Side-chain swaps in a minibinder against a bacterial ACT domain-containing protein

The target was an ACT domain-containing protein from bacteria, possibly a single domain of it.

Target sequence: MRDLAIHVTHRPGEIARVATALGRKDVNIKSIAGMGMNTQGIIRIIPDDIEAARSALQDANIRFEESELATALLENKAGELAEVASKLMNVNVNIHAIYVIGLDGELVEVAMAVDDIKKAKKALE

Starting design, a 91-residue minibinder: SENVQIQFGPRDADGKEVVDPNDASLPFEERVKKMAEILEEAFVNLTEESKKKIQDAVDELRKEGKTAMRKVEITLPSGRKLELRVLVIKN

Co-folded model of the target and the binder:
């Protein structure tokens, strides 16, 4: 599973340009996250088709970074998210973003954008 | 350090898809226009009421001192309701 960190300005029409590019390739967006209260110039998406999304953004000359996500399955209880974050902190892995990507009664699946995917995966084993 | 994040799911507060590029009942251009409108409202044109709800959630989460999230329901200018996940990530 991968996400795209998309660079946008806070000017009118920048979000429409991103949406138009993705829509032209029929990209389905599974999750969207804004960083900070006002997006801070970065929007993250999890597309269903990473190759189509990459192509769409490249064809539109939209700046983005792509990353692999670390996934974890958590109990749907208070404190479970903090516990996963602590596991990564303990191995000096920074978390850039957290997505809730699945909810199945008692379980919550999360995907995390991190600065060191190998360390993150090892810590979560 | 600390990151504030706002996640939008593919579904609104009623569990309906926010954007469906595969809706065969709509022309391609209309599907693109709908996606652009929703994203523009959610990332650029939030109401002051919605901004306040989100800020209040951030303030509550900051008090926890650990990575946490809270669901917040907002109403977009178009009248569409979204369920957001507001997160404060502690590194």
């Amino acid at each position: 599973m991968r996400d795209l960190a998309i660079h946008v300005t806070h000017r009118p029409g920048e979000i429409a340009r991103v949406a138009t590019a993705l829509g032209r390739k029929d990209v389905n967006i599974k999750s969207i996250a804004g960083m900070g209260m006002n997006t801070q110039g970065i929007i993250r998406i999890i597309p269903d088709d990473i190759e189509a999304a990459r192509s769409a953004l490249q064809d539109a000359n939209i700046r983005f970074e792509e990353s692999e996500l670390a996934t974890a399955l958590l109990e749907n209880k208070a404190g479970e998210l903090a516990e996963v974050a602590s596991k990564l902190m303990n191995v000096n892995v920074n978390i850039h973003a957290i997505y809730v990507i699945g909810l199945d009664g008692e379980l919550v699946e999360v995907a995390m954008a991190v600065d060191d995917i190998k360390k993150a995966k090892k810590a979560l084993e | 350090s600390e990151n504030v994040q706002i996640q939008f799911g593919p579904r609104d507060a009623d569990g309906k898809e926010v954007v469906d590029p595969n809706d065969a009942s709509l022309p391609f251009e209309e599907r693109v226009k709908k996606m652009a409108e929703i994203l523009e409202e959610a990332f650029v044109n939030l109401t002051e009421e919605s901004k306040k709800k989100i800020q209040d959630a951030v303030d509550e989460l900051r008090k926890e001192g650990k990575t946490a999230m809270r669901k917040v329901e907002i109403t977009l200018p178009s009248g569409r309701k979204l369920e957001l996940r507001v997160l404060v990530i502690k590194n």

All structures and effects on binding described here came from a predictive model, so they are plausible estimates and not measurements.

Trial 1 made the swap Q5F in the binder's first strand and was predicted to bind more weakly. Q5 had rested against the target's A33, M35 and A97 while hydrogen bonding to the backbone of I98. Phenylalanine kept that packing and spread onto the target's G34, I98 and Y99, but its ring could not form the hydrogen bond. The extra surface probably did not make up for leaving a backbone polar group without its partner. Q5 stayed.

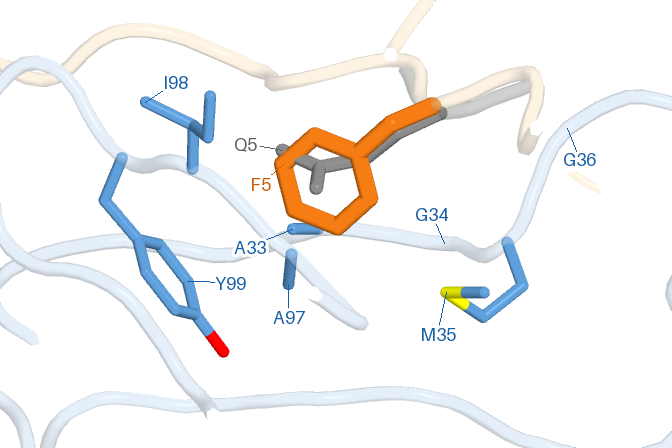
Q5F near the target's A33, M35, A97 and I98, with the old side chain in gray, the new one in orange and target residues in blue. Here and below, any dashes link polar atoms that lie close in one sampled model; only those that persist from model to model count as bonds in the text.

Trial 2 combined Q7A, P10I and L87M, and the result was a poorer predicted binder. In the first strand, Q7 had hydrogen bonded to the target's S31 and V100 backbone and lain against Y99 and V100, whereas alanine reached only A33. Loop position 10 hardly met the target with either residue, and methionine at 87, in the third strand, touched the target's I98 as leucine had. The binder's M69 also lost contact with V100. Thinner coverage around V100 may have mattered, but no single swap could be blamed, and all were dropped.

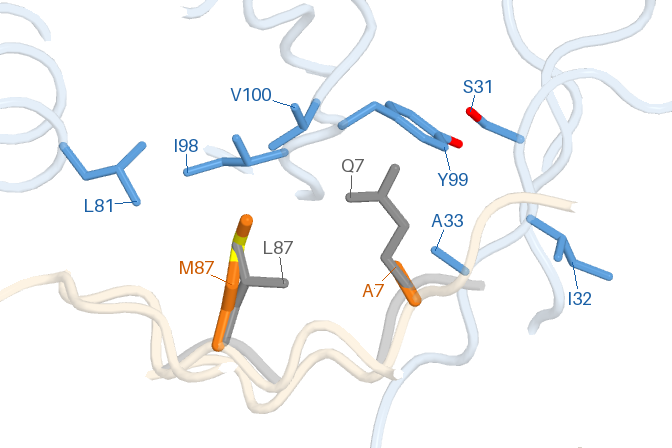
Q7A and L87M with the target's S31, A33, I98, Y99 and V100.

Trial 3, F8Y in the first strand, was predicted to be neutral. Both residues paired backbone to backbone with the target's I32 and leaned on its side chain. The added hydroxyl found no partner on the target, and F8 was retained.

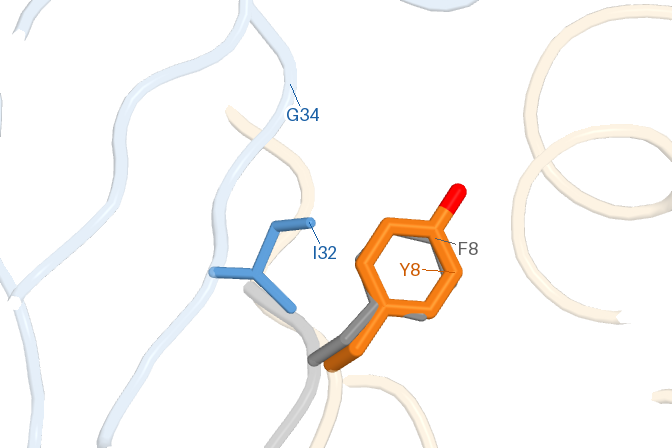
F8Y beside the target's I32 and G34.

Trial 4 introduced R31A, T67V and N91L together, with a large predicted loss. In the binder's first helix, R31 had formed a salt bridge with the target's D26. Loop residue T67 had sat on the target's L81 and A85, and N91, ending the third strand, had touched N94 and hydrogen bonded to the backbone of I95. Each swap replaced a polar side chain with a nonpolar one. The model could no longer place the binder with confidence, so there were no reliable new contacts to show which mattered. None was kept.

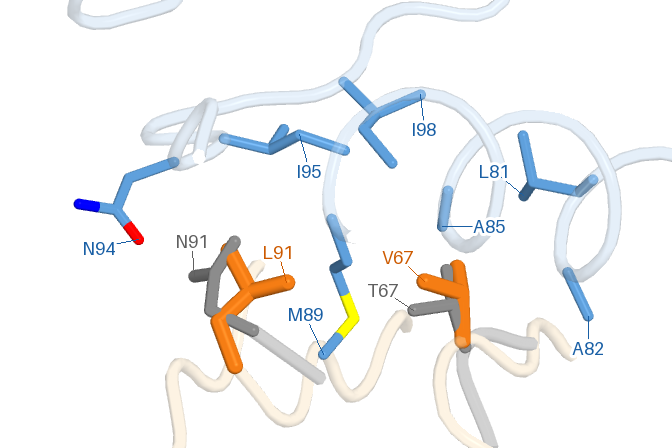
T67V and N91L with the target's L81, A85, N94 and I95.

Trial 5 made the swap I89A in the third strand, leaving the design far less likely to bind, by the model. Isoleucine had nestled against the target's I95, A97 and I98, while alanine held no consistent contact. Distant interactions also went, including the binder's F43 against the target's I32. This suggested that I89 was a hydrophobic anchor that helped seat the whole binder, and it was left in place.

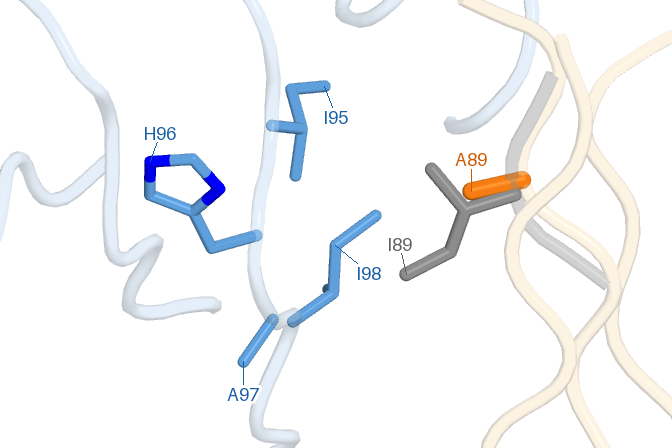
I89A next to the target's I95, A97 and I98.

Trial 6 tested Q7S, which left predicted binding about the same. Like alanine in trial 2, serine gave up glutamine's interactions with the target's S31, Y99 and V100 and touched only A33. Those interactions therefore seemed dispensable, and their loss alone was unlikely to explain the earlier result. The working design kept Q7.

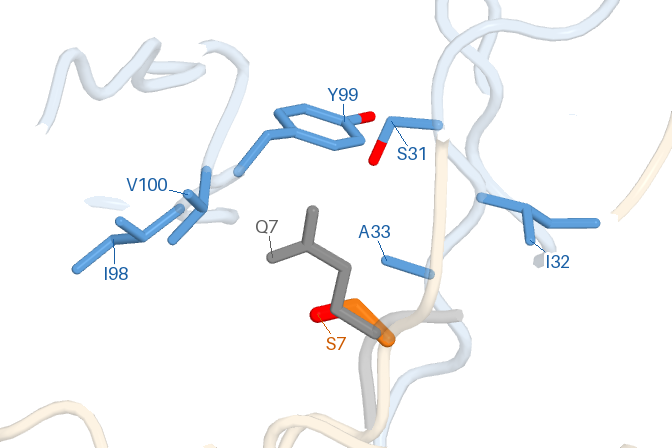
Q7S among the target's S31, A33, Y99 and V100.

Trial 7, F28N in the first helix, brought no clear predicted change. Phenylalanine had covered the target's G23 and R24. Asparagine instead lay against D26 and hydrogen bonded to the backbones of D26 and V27, and the salt bridge from the binder's R31 disappeared. This part of the target apparently accepted polar contacts about as well as aromatic packing. The swap was not adopted.

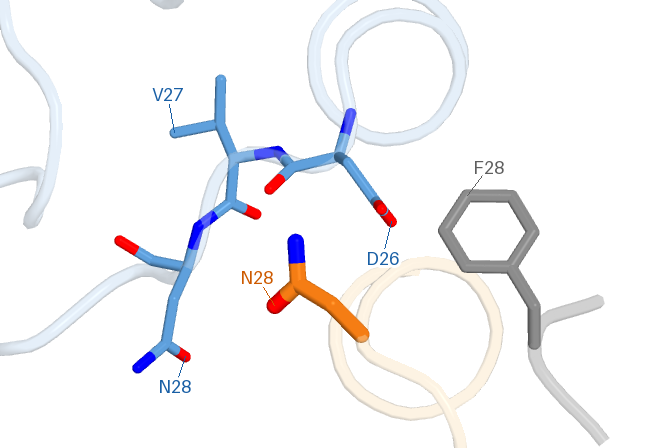
F28N near the target's D26, V27 and N28, with the old binder laid onto the new pose.

Trial 8 placed K90F in the third strand and was predicted to be neutral. Lysine and phenylalanine each only grazed the target's M89, so the ring had little to bury itself against. The binder's T67 gained a backbone hydrogen bond to the target's A82, while N3 lost its bond to I95 and R31 its salt bridge. K90 remained.

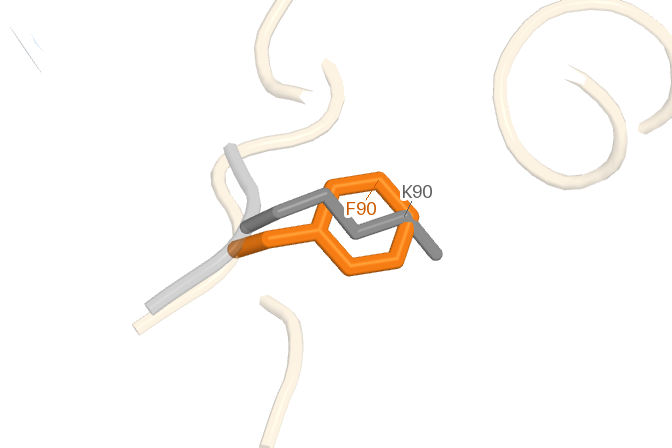
K90F, with no target residue close enough to be drawn.

Trial 9 made the swap F8L and was predicted to bind more tightly. Leucine preserved both the backbone pairing and the side-chain packing with the target's I32. Elsewhere, the binder's Q7 lost its hydrogen bond to the target's S31, F28 left R24, and R31 parted from D26, so the contacts did not explain the gain. A smaller aliphatic side chain may simply have fitted beside I32 more comfortably than either aromatic ring. F8L entered the working design.

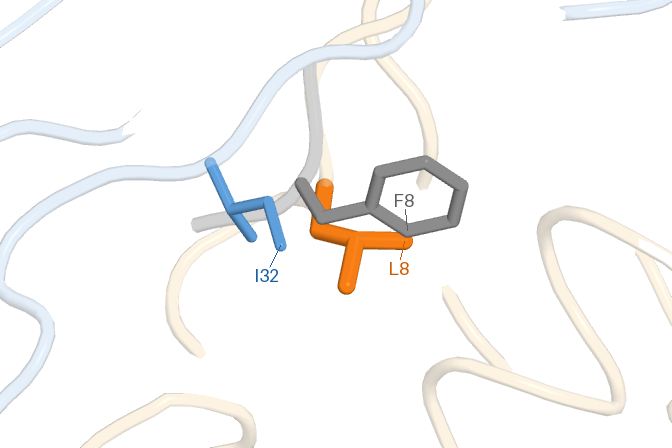
F8L against the target's I32.

Trial 10 tried R85M in the third strand, with no appreciable effect on predicted binding. In the working design at this point, arginine only packed against the target's V100, and methionine did likewise. A long nonpolar chain could evidently stand in for the stem of arginine in that role. R85 stayed.

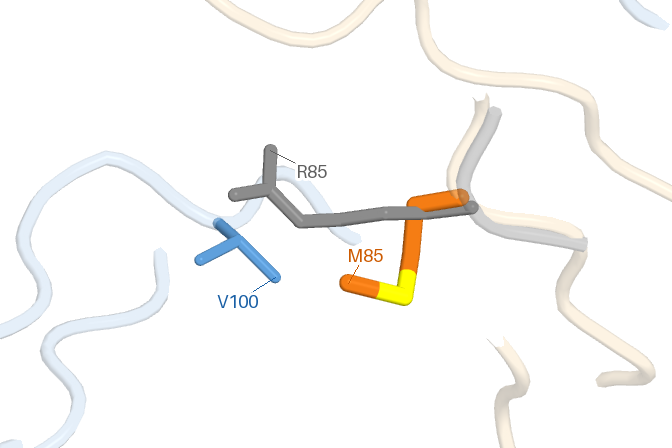
R85M beside the target's V100.

Trial 11 combined N3Q, V19L and P21N and produced a better predicted binder. At the start of the first strand, position 3 traded hydrogen bonds to the backbones of the target's I95 and H96 for packing on H96. In the loop before the first helix, the larger L19 met the target's I29 and I32 as valine had, and N21 replaced proline's contact with N28 by a hydrogen bond to the V27 backbone. The binder's R85 also acquired a hydrogen bond to the backbone of the target's V100. A closer-fitting loop was a possible cause, but the swaps were not tested separately. All three were carried forward.

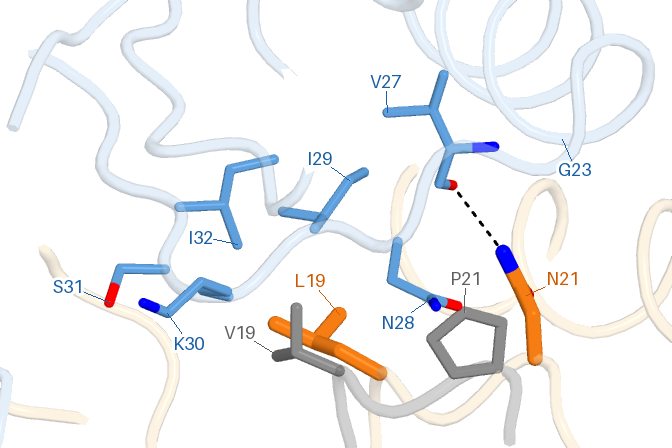
V19L and P21N with the target's V27, N28, I29 and I32.

Trial 12 brought together V4A, A36K and F43L, and the set was predicted to be neutral. In the first strand, A4 kept the backbone hydrogen bond to the target's G36 but lost valine's packing there. In the first helix, K36 merely skimmed the target's I15, A16 and A19, where alanine had sat against A16. Leucine at 43 touched the target's I43 in place of the I32, A33 and G34 that phenylalanine had covered. New contacts from the binder's N21 and N22 to the target's N28 may have offset these losses. The working design was unchanged.

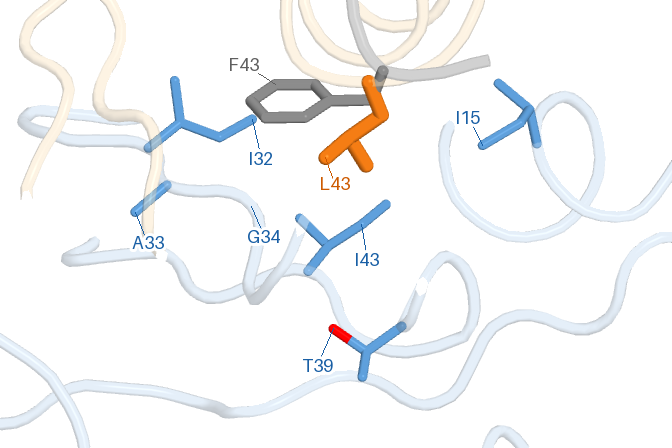
F43L with the target's I32, A33, G34 and I43.

Trial 13, the loop swap L46Y, gave a predicted gain. Leucine had only brushed the target's M37, and tyrosine made no persistent contact with the target, so the interface offered no explanation. An effect on the binder's own loop was possible but unproven. L46Y joined the working design.

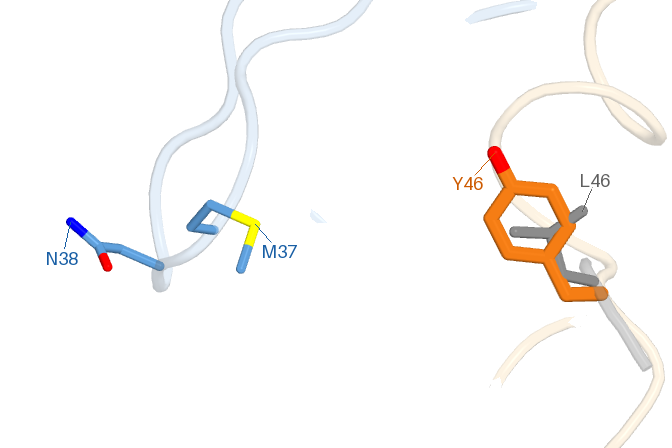
L46Y near the target's M37 and N38.

Trial 14 made the swap I6A in the first strand, and the design was about as likely to bind, by the model. Both residues formed a backbone hydrogen bond with the target's G34, an interaction that needs no large side chain. The binder's Q5 and L19 lost some packing, while V32 gained some and R31 regained its salt bridge. Position 6 seemed to serve mainly through strand pairing, and I6 was retained.

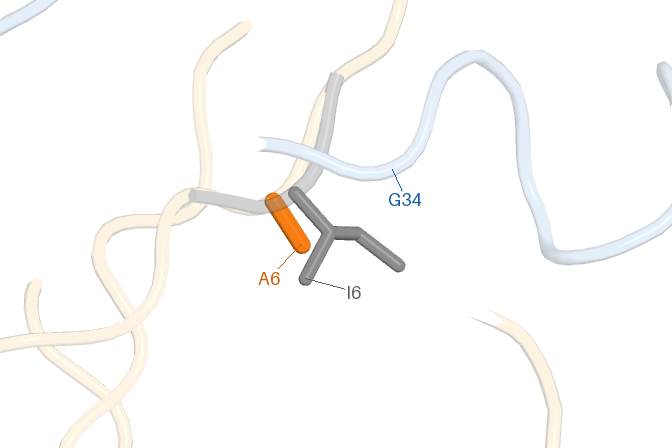
I6A alongside the target's G34.

Trial 15 put F43R into the first helix and was predicted to be deleterious. Phenylalanine had lain on a nonpolar patch formed by the target's I15, I32, A33 and G34. Arginine still touched I15 and reached I43, but extended toward the target's T9, H10 and N38 and hydrogen bonded with them. The binder's neighboring A36, L39 and V44 all lost packing. Since leucine had been tolerated here alongside other swaps, the likely problem was a charge in a hydrophobic cluster, for which the new hydrogen bonds did not compensate. F43 was kept.

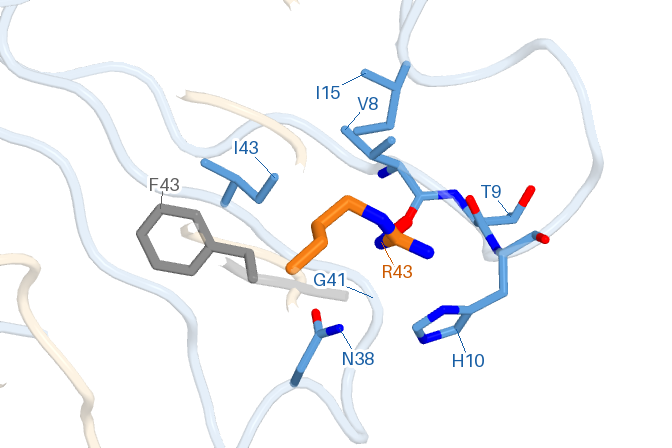
F43R with the target's T9, H10, I15, N38 and I43.

Trial 16 applied R85M to the updated working design and was predicted to bind more weakly. Arginine now hydrogen bonded to the backbone of the target's V100 as well as packing on it, and methionine could reproduce only the packing. That difference plausibly explained why the same swap had been neutral in trial 10, before the bond appeared. R85 was retained.

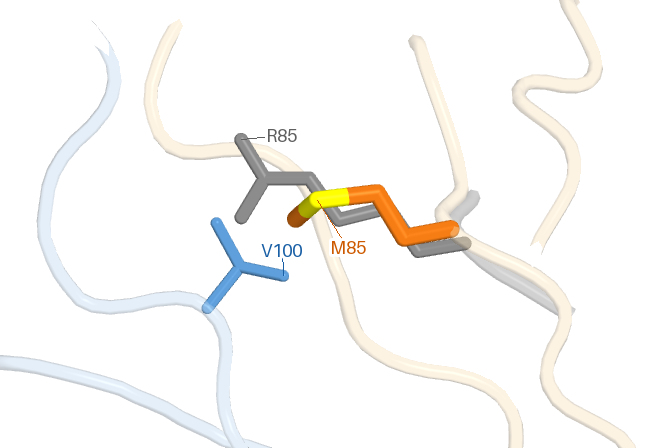
R85M next to the target's V100.

The best design overall was the one from trial 13, carrying N3Q, F8L, V19L, P21N and L46Y. It was predicted to bind far more tightly than the starting design, with a confidently modelled interface.

Final design: SEQVQIQLGPRDADGKEVLDNNDASLPFEERVKKMAEILEEAFVNYTEESKKKIQDAVDELRKEGKTAMRKVEITLPSGRKLELRVLVIKN

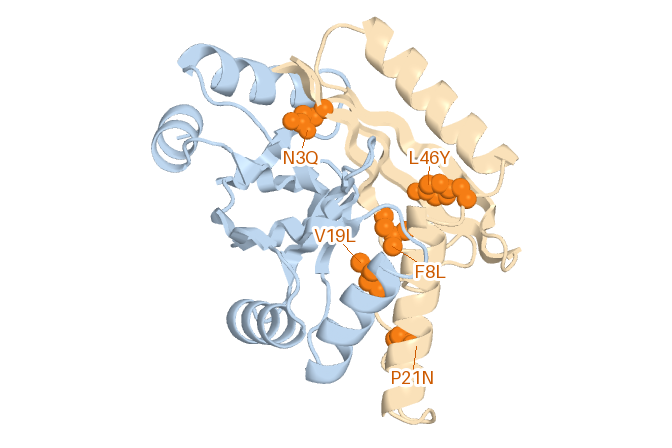
The whole final complex, with the target in pale blue, the binder in pale orange and the side chains that differ from the start as orange spheres.

Taken together, the predictions favored a binder whose first strand paired with the target's I32 and G34 through positions 8 and 6, with hydrophobic side chains on either side. The clearest requirement was a substantial nonpolar residue at binder position 89, against the target's I95, A97 and I98, with L87 alongside. Position 43 suited a hydrophobic residue over the target's I15 and I32 to G34, and position 8 preferred leucine to an aromatic ring. The polar side chains worth keeping were binder Q5 and R85, which reached the target's backbone at I98 and V100. Y46 and the combination of Q3, L19 and N21 were also favored, for less certain reasons.

Binder positions 6, 7, 28 and 90 tolerated the single swaps tried, and the salt bridge to the target's D26 appeared optional. The predictions argued against shrinking I89 to alanine, putting arginine at 43, replacing Q5 or a hydrogen-bonded R85 with a nonpolar residue, and making R31A, T67V and N91L together or Q7A, P10I and L87M together.